# Substitutions in a nanobody against a Lachnospiraceae leucine-rich repeat protein

The target was a leucine-rich repeat domain-containing protein from Lachnospiraceae.

Target sequence: MSDQLNEIGDRAFFGCGSLDLLIIPDSVTKIGQDAFTGTNKQFIIQCSFGSYAEEYARKNKIKYQLV

Starting nanobody, numbered sequentially along the chain: QVQLQESGGGLVQAGGSLRLSCAASGRTDSIDSMAWFRQTPGKEREFVAAIILSDGYTLYADSVKGRLTISRGNAKNTVSLQMNVLKPDDTAVYYCAAVDRPYGRSTLYWGQGTQVTVSS

Co-folded model of the target and the binder:
């Protein structure tokens, strides 16, 4: 069984107002529609420089920090 | 292939300033972003700052914000790191990195590093 996360599904964190931080690993190469719609204004993605998650967060204007 | 060459490292007194530069060469048409990392012996490489080359958007590690500034250089695919109010804890080898995204796939390239030493 693989423990490696490869995608975040449509609406996976939709409306998660208590979510402040999500670490998205380099193995994630797809994030679905509205995955983070309705998260709180302090929500931030932590991801690696050069990752899919970095590009996703930047293009979708989601706050992120790089590691 | 992309090659990265850092320059500008050296010895500086605490409180002083230093400017690092990095130039990318080779097949550079699809370089998306560039960054600086640093590494102290025995520790993992640490992110410092990144810049998106197309629009100049920047990100910084919390440990350096307000003191270090990444910017695009005058030449294409060149970035610099202005380092102000330097502390002994900033002593490290500074590595340039670039993300190359030909055909939508990303490849991460690293430079050889430049030593920065901050004396008290």
């Amino acid at each position: 069984m693989s423990d490696q996360l490869n995608e975040i599904g449509d609406r996976a964190f939709f409306g998660c107002g208590s979510l402040d931080l999500l670490i998205i690993p380099d193995s994630v190469t797809k994030i679905g529609q509205d995955a983070f719609t309705g998260t709180n204004k302090q929500f931030i993605i932590q991801c690696s420089f050069g990752s899919y998650a970095e590009e996703y967060a930047r293009k979708n204007k989601i706050k992120y920090q790089l590691v | 292939q992309v090659q990265l060459q850092e320059s500008g490292g050296g010895l500086v007194q605490a409180g002083g300033s230093l400017r690092l530069s990095c130039a990318a060469s080779g097949r550079t048409d699809s370089i998306d972003s560039m960054a600086w990392f640093r590494q102290t012996p025995g520790k993992e490489r640490e992110f410092v700052a990144a810049i998106i080359l197309s629009d100049g958007y920047t990100l910084y590690a919390d440990s350096v914000k307000g003191r270090l500034t990444i910017s695009r250089g005058n030449a294409k695919n060149t970035v610099s790191l202005q380092m102000n109010v330097l502390k002994p804890d900033d002593t490290a080898v500074y590595y340039c990195a670039a993300v190359d995204r030909p055909y939508g796939r990303s490849t991460l390239y690293w430079g050889q590093g430049t030593q920065v030493t901050v004396s008290s």

All structures and outcomes here were computed, and none was confirmed by experiment.

## Met34Phe and Ala97Tyr

The first candidate combined Met34Phe in CDR1 with Ala97Tyr in CDR3, and predicted binding was reduced relative to the starting design. Ala97 had rested against the target's Phe49, which Met34 only grazed. The candidate could not be placed reliably on the target. Tyrosine may have crowded the space that Phe49 occupied, but either substitution could have been responsible.

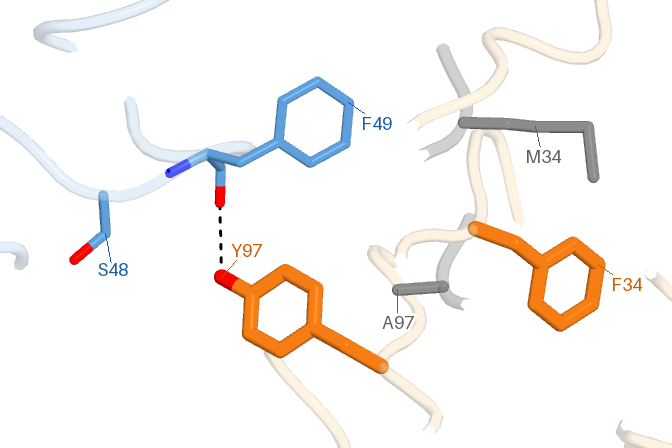
Ala97Tyr and Met34Phe near target Ser48 and Phe49, with old side chains in gray, new ones in orange and target residues in blue. In every panel, a dashed line is a polar contact in that particular model; the text follows the consensus of the predictions, so the two can differ.

## Arg101Lys

Arg101Lys in CDR3 made binding less likely, by the model. The arginine had formed a salt bridge with Glu55 on the target's helix, while also lying near the like-charged target Arg58. With lysine, the binding mode became uncertain. Since the charge was preserved, arginine's reach or its broad guanidinium group probably mattered.

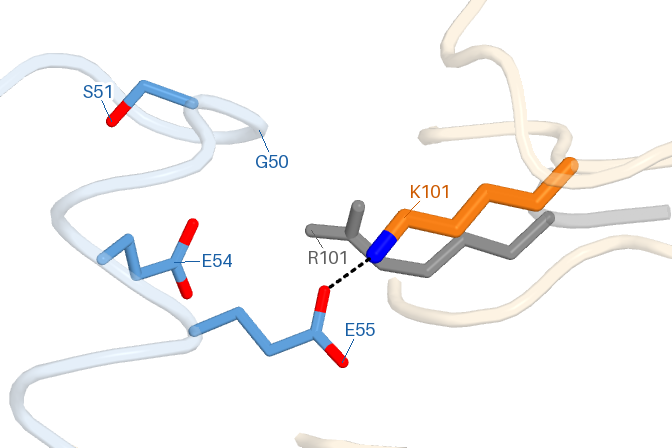
Arg101Lys with target Gly50, Ser51, Glu54 and Glu55.

## Ser33Thr and Tyr57Trp

Pairing Ser33Thr in CDR1 with Tyr57Trp in CDR2 was predicted to destabilize the complex. Ser33 had touched target Phe49, and Tyr57 had leaned on target Tyr64. Both replacements added bulk at existing contacts, but no dependable arrangement emerged to show whether either was too large.

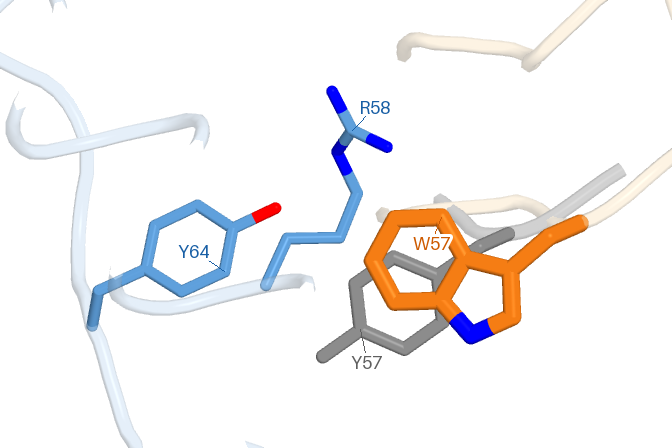
Tyr57Trp beside target Arg58 and Tyr64.

## Ala98Val and Val99Pro

With Ala98Val and Val99Pro together in CDR3, predicted binding was improved. Position 98 remained marginal to target Phe49, and Pro99 kept the valine's contacts with target Phe49 and Gly50.

The differences lay elsewhere. The nanobody's Gly104 gained a backbone hydrogen bond with target Gly50, Tyr103 met target Glu55, and Tyr57 reached target Arg58, although Arg101 lost its salt bridge to Glu55. Proline restricts the backbone, so the pair may have favored a better-fitting loop shape. This candidate became the parent, the design on which further substitutions were made.

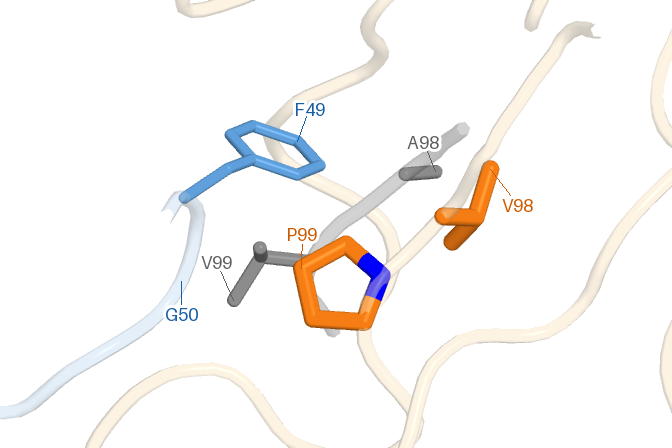
Val99Pro and Ala98Val next to target Phe49 and Gly50.

## Ser33Leu and Arg105Ser

Ser33Leu in CDR1 plus Arg105Ser in CDR3 sharply reduced predicted binding. In the parent, Arg105 formed a salt bridge with target Asp26 and hydrogen bonded to the backbone of target Phe49 and Gly50. Serine could not supply that charge or reach, and leucine added bulk where Ser33 met Phe49. Either might explain why the model found no convincing fit.

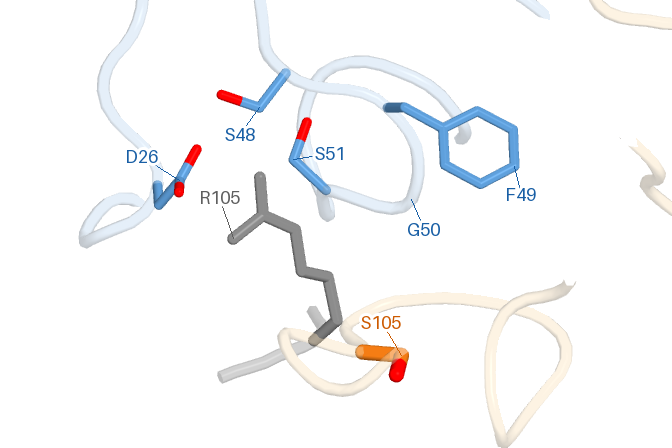
Arg105Ser with target Asp26 and the stretch from Ser48 to Ser51.

## Leu59Asn

Leu59Asn, alone in CDR2, was predicted to stabilize the complex greatly. Leucine had simply lain against Tyr64 and Leu66 on a target strand. Asparagine hydrogen bonded to the backbone of both, added a hydrogen bond to target Gln65, and still touched Leu66. An amide can both donate and accept hydrogen bonds, which likely suited the strand's available backbone groups.

Nearby, the backbone of the nanobody's Tyr60 bonded to Gln65, Asp55 gained a salt bridge with target Arg58, and Tyr57 shifted from Arg58 to Tyr64. Asn59 was carried forward in the new parent.

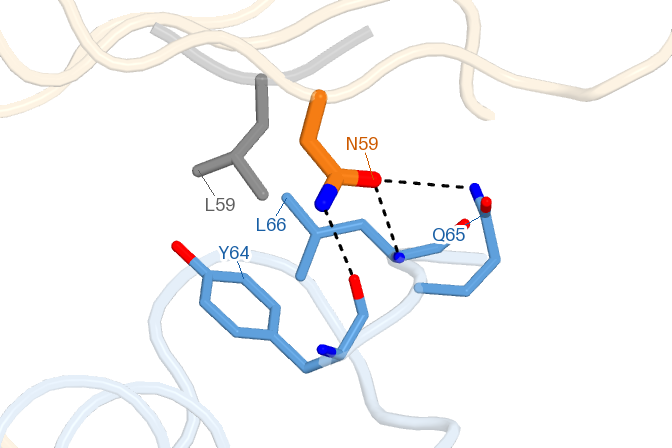
Leu59Asn alongside target Tyr64, Gln65 and Leu66.

## Val98Phe

Predicted binding was essentially unchanged by Val98Phe in CDR3. Even the larger ring hardly reached target Phe49. Around it, the nanobody's Phe47 gained contact with Phe49 and Arg101 with target Gly50, while Tyr103 left target Glu55 and Arg105 lost its bonds to target Asp26 and the Phe49 backbone. These shifts may have offset each other, and the parent kept Val98.

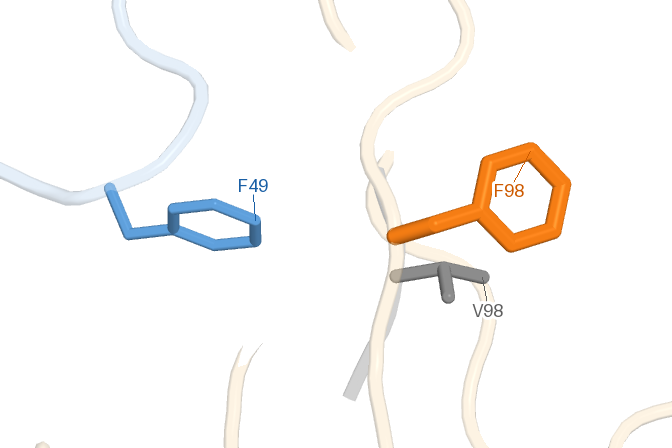
Val98Phe near target Phe49.

## Ser33Ala and Gly104Lys

The candidate carrying Ser33Ala in CDR1 and Gly104Lys in CDR3 was less likely to bind, by the model. Ala33 still touched target Phe49. Lys104 reached target Thr29 and made a backbone hydrogen bond with target Gly50, where glycine had only skimmed the surface. Farther away, Tyr57 regained contact with target Arg58, but Asn59 lost its hydrogen bond to target Gln65. That loss may have outweighed the gains, though it could not be traced to one substitution.

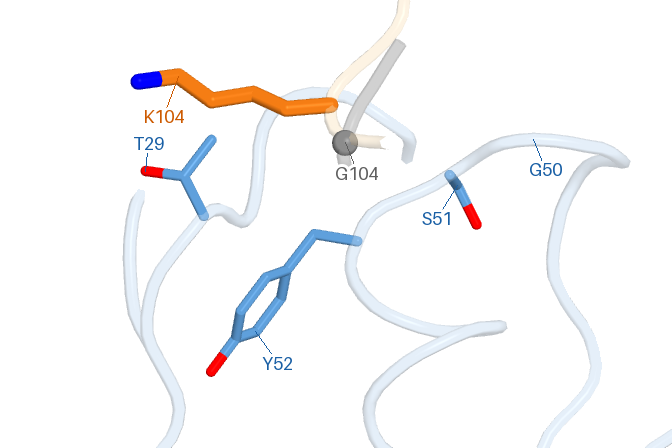
Gly104Lys with target Thr29, Gly50, Ser51 and Tyr52.

## Asn59Phe

Asn59Phe in CDR2 caused a large drop in predicted binding. Phenylalanine lay against target Tyr64 and Leu66 much as the original leucine had, but it could make none of asparagine's side-chain hydrogen bonds. The nanobody's Tyr60 also lost its bond to target Gln65, and Tyr57 came away from Tyr64. This supported the inference that the position needed hydrogen bonding more than hydrophobic bulk.

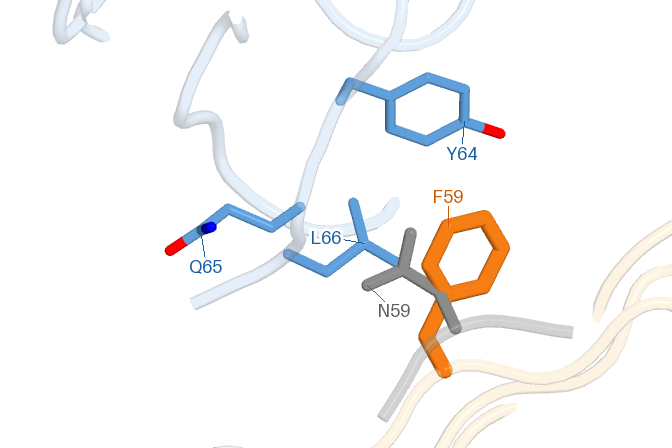
Asn59Phe against target Tyr64, Gln65 and Leu66.

## Asp55Ser and Val98Ile

Together, Asp55Ser in CDR2 and Val98Ile in CDR3 were predicted to destabilize the complex severely. Serine removed the charge that had paired with target Arg58, while Val98 had made little contact with the target. The candidate had no trustworthy bound structure, so the lost salt bridge was only a possible cause.

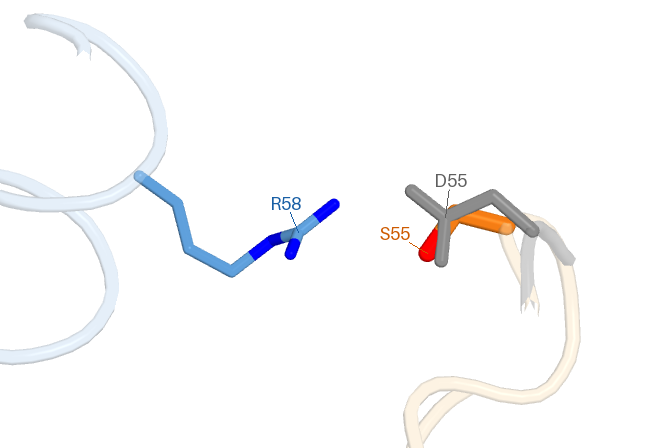
Asp55Ser near target Arg58, with the variant laid onto the earlier design's pose.

## Asp55Gly

Asp55Gly by itself left predicted binding about the same. Glycine made no lasting contact with the target, so the salt bridge to target Arg58 was evidently dispensable. Its loss alone was therefore a poor explanation for the preceding result, which may have depended on serine specifically, on Ile98 or on the combination. The parent retained Asp55.

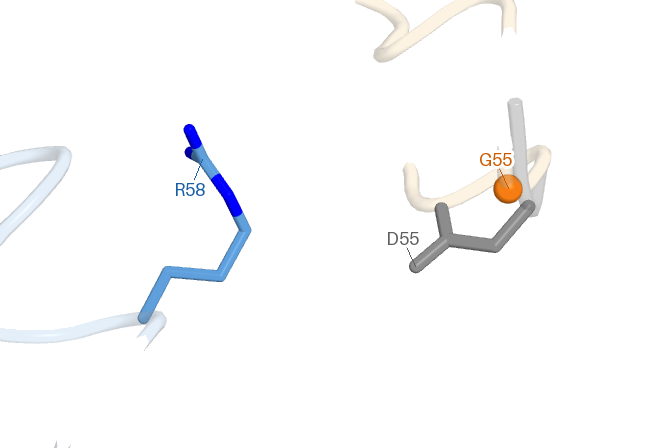
Asp55Gly near target Arg58.

## Gly104Met and Leu108Val

The CDR3 substitutions Gly104Met and Leu108Val made no clear difference to predicted binding. Methionine found no stable partner on the target, and Val108 preserved the leucine's contact with target Phe49. The nanobody's Ser33 slipped off Phe49, and Arg105 again lost its bonds to target Asp26 and the Phe49 backbone, apparently at little cost. Neither substitution was kept.

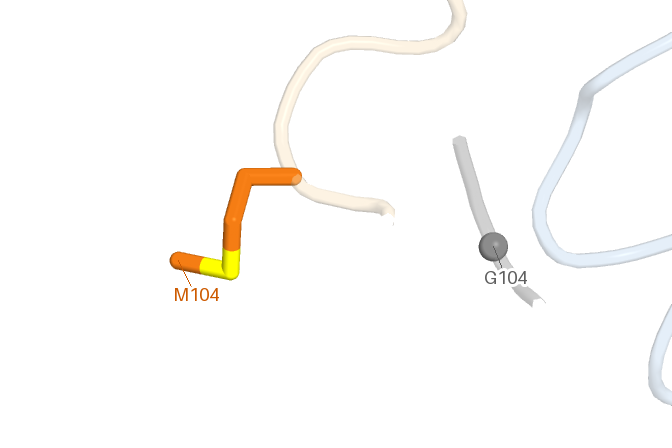
Gly104Met, with the old binder laid onto the new pose and no target residue close enough to draw.

## Ala97Glu and Tyr103Ile

Combining Ala97Glu and Tyr103Ile in CDR3 made binding far less likely, by the model. Glu97 stayed at the fringe of target Phe49, while Ile103 lost the tyrosine's contact with target Glu55. The nanobody's Pro99 and Arg105 both gave up contacts with target Gly50, and Arg105 lost its salt bridge to target Asp26. A charge near the hydrophobic Phe49 site may have been costly, or isoleucine may have reshaped the loop; the two effects could not be separated.

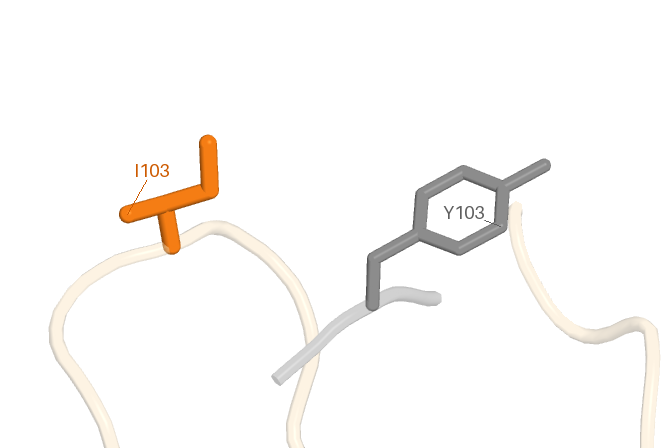
Tyr103Ile, with the old binder laid onto the new pose and no target residue near enough to show.

## Ile52Val and Tyr57Glu

For Ile52Val with Tyr57Glu, both in CDR2, predicted binding was improved. The smaller valine maintained contact with target Arg58, and Glu57 replaced the tyrosine's packing against target Tyr64 with a hydrogen bond. The nanobody's Phe47 also gained contact with target Phe49.

The improvement came even though Asp55 lost its salt bridge to Arg58 and Arg105 lost its bonds to target Asp26 and the Phe49 backbone. A carboxylate is a good partner for a tyrosine hydroxyl, which may have helped, but neither substitution was tested alone. Both passed into the new parent.

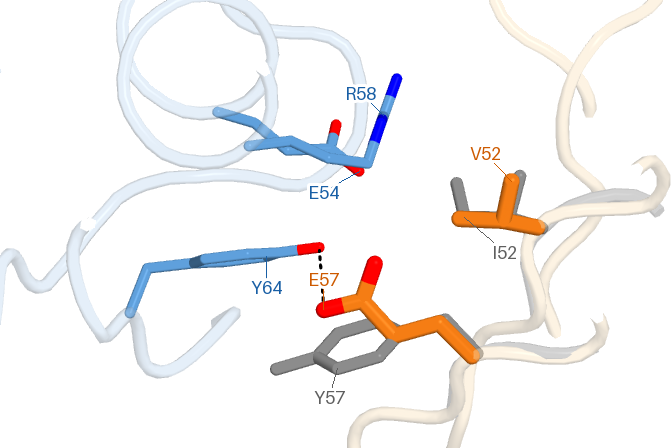
Tyr57Glu and Ile52Val with target Glu54, Arg58 and Tyr64.

## Asn59Val and Pro99Phe

Predicted binding fell steeply with Asn59Val in CDR2 and Pro99Phe in CDR3. Valine lacked the amide that had bonded to the target strand from Tyr64 to Leu66, and phenylalanine put a large ring where proline had met target Phe49. The model could not settle on a bound arrangement. The result agreed with the earlier preference for Asn59, although Phe99 may also have contributed.

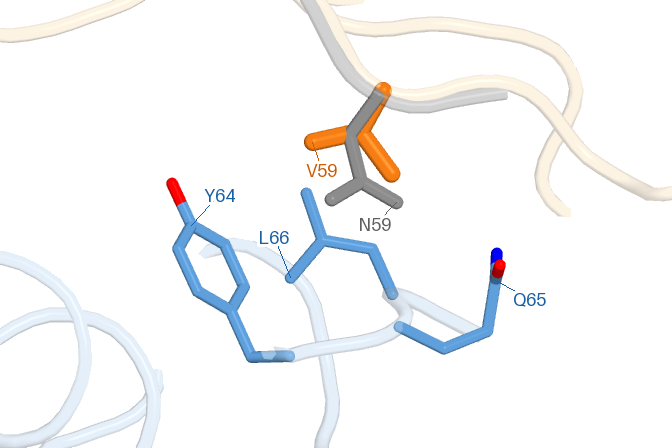
Asn59Val by target Tyr64, Gln65 and Leu66, with the variant laid onto the earlier design's pose.

## Val98Ile and Ser106Leu

With Val98Ile and Ser106Leu in CDR3, predicted binding was effectively unchanged. Ile98 remained peripheral to target Phe49, showing that isoleucine could be tolerated in this setting. Ser106 had touched target Asp26, whereas Leu106 lay against target Gly50 and Ser51. The nanobody's Arg101 gained hydrogen bonds to the backbone of those two residues, and Glu57 touched target Arg58. The added contacts brought no evident benefit, and the parent stayed as it was.

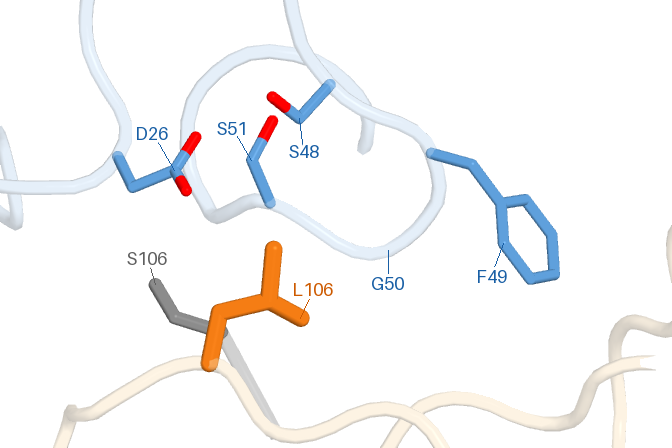
Ser106Leu with target Asp26 and the stretch from Ser48 to Ser51.

## The best design and what the predictions favor

The best design carried Ile52Val, Tyr57Glu, Leu59Asn, Ala98Val and Val99Pro. Its predicted binding was greatly improved over the start, and its interface was modelled with confidence.

Its sequence: QVQLQESGGGLVQAGGSLRLSCAASGRTDSIDSMAWFRQTPGKEREFVAAIVLSDGETNYADSVKGRLTISRGNAKNTVSLQMNVLKPDDTAVYYCAVPDRPYGRSTLYWGQGTQVTVSS

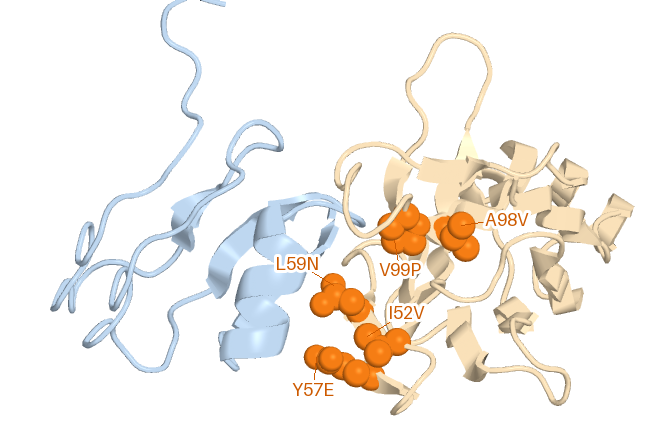
The whole final complex, with the target in pale blue, the binder in pale orange and side chains that differ from the start as orange spheres.

The predictions favored a close-fitting, uncharged pocket for target Phe49, formed by the nanobody's Ser33, Ala35, Phe37, Phe47, Ala50, Pro99 and Leu108. Candidates that changed position 33, put tyrosine or glutamate at 97, or put phenylalanine at 99 all fared worse, though always alongside another substitution.

Along the target strand from Tyr64 to Leu66, the predictions favored hydrogen bonding. Asparagine at nanobody position 59 was the clearest preference, supported by the Tyr60 backbone. Glu57 and Val52 were favored as a pair, meeting target Tyr64 and Arg58 respectively. At the target's helix, arginine was preferred to lysine at nanobody position 101, and in the best design it formed salt bridges with target Glu54 and Glu55.

Nanobody position 98 tolerated several hydrophobic side chains, and the salt bridges from Asp55 and Arg105 proved dispensable, although candidates with serine at either position fared much worse. The predictions favored keeping Asn59 and Arg101, avoiding hydrophobic replacements at 59, and being cautious about added bulk or charge in the pocket around target Phe49.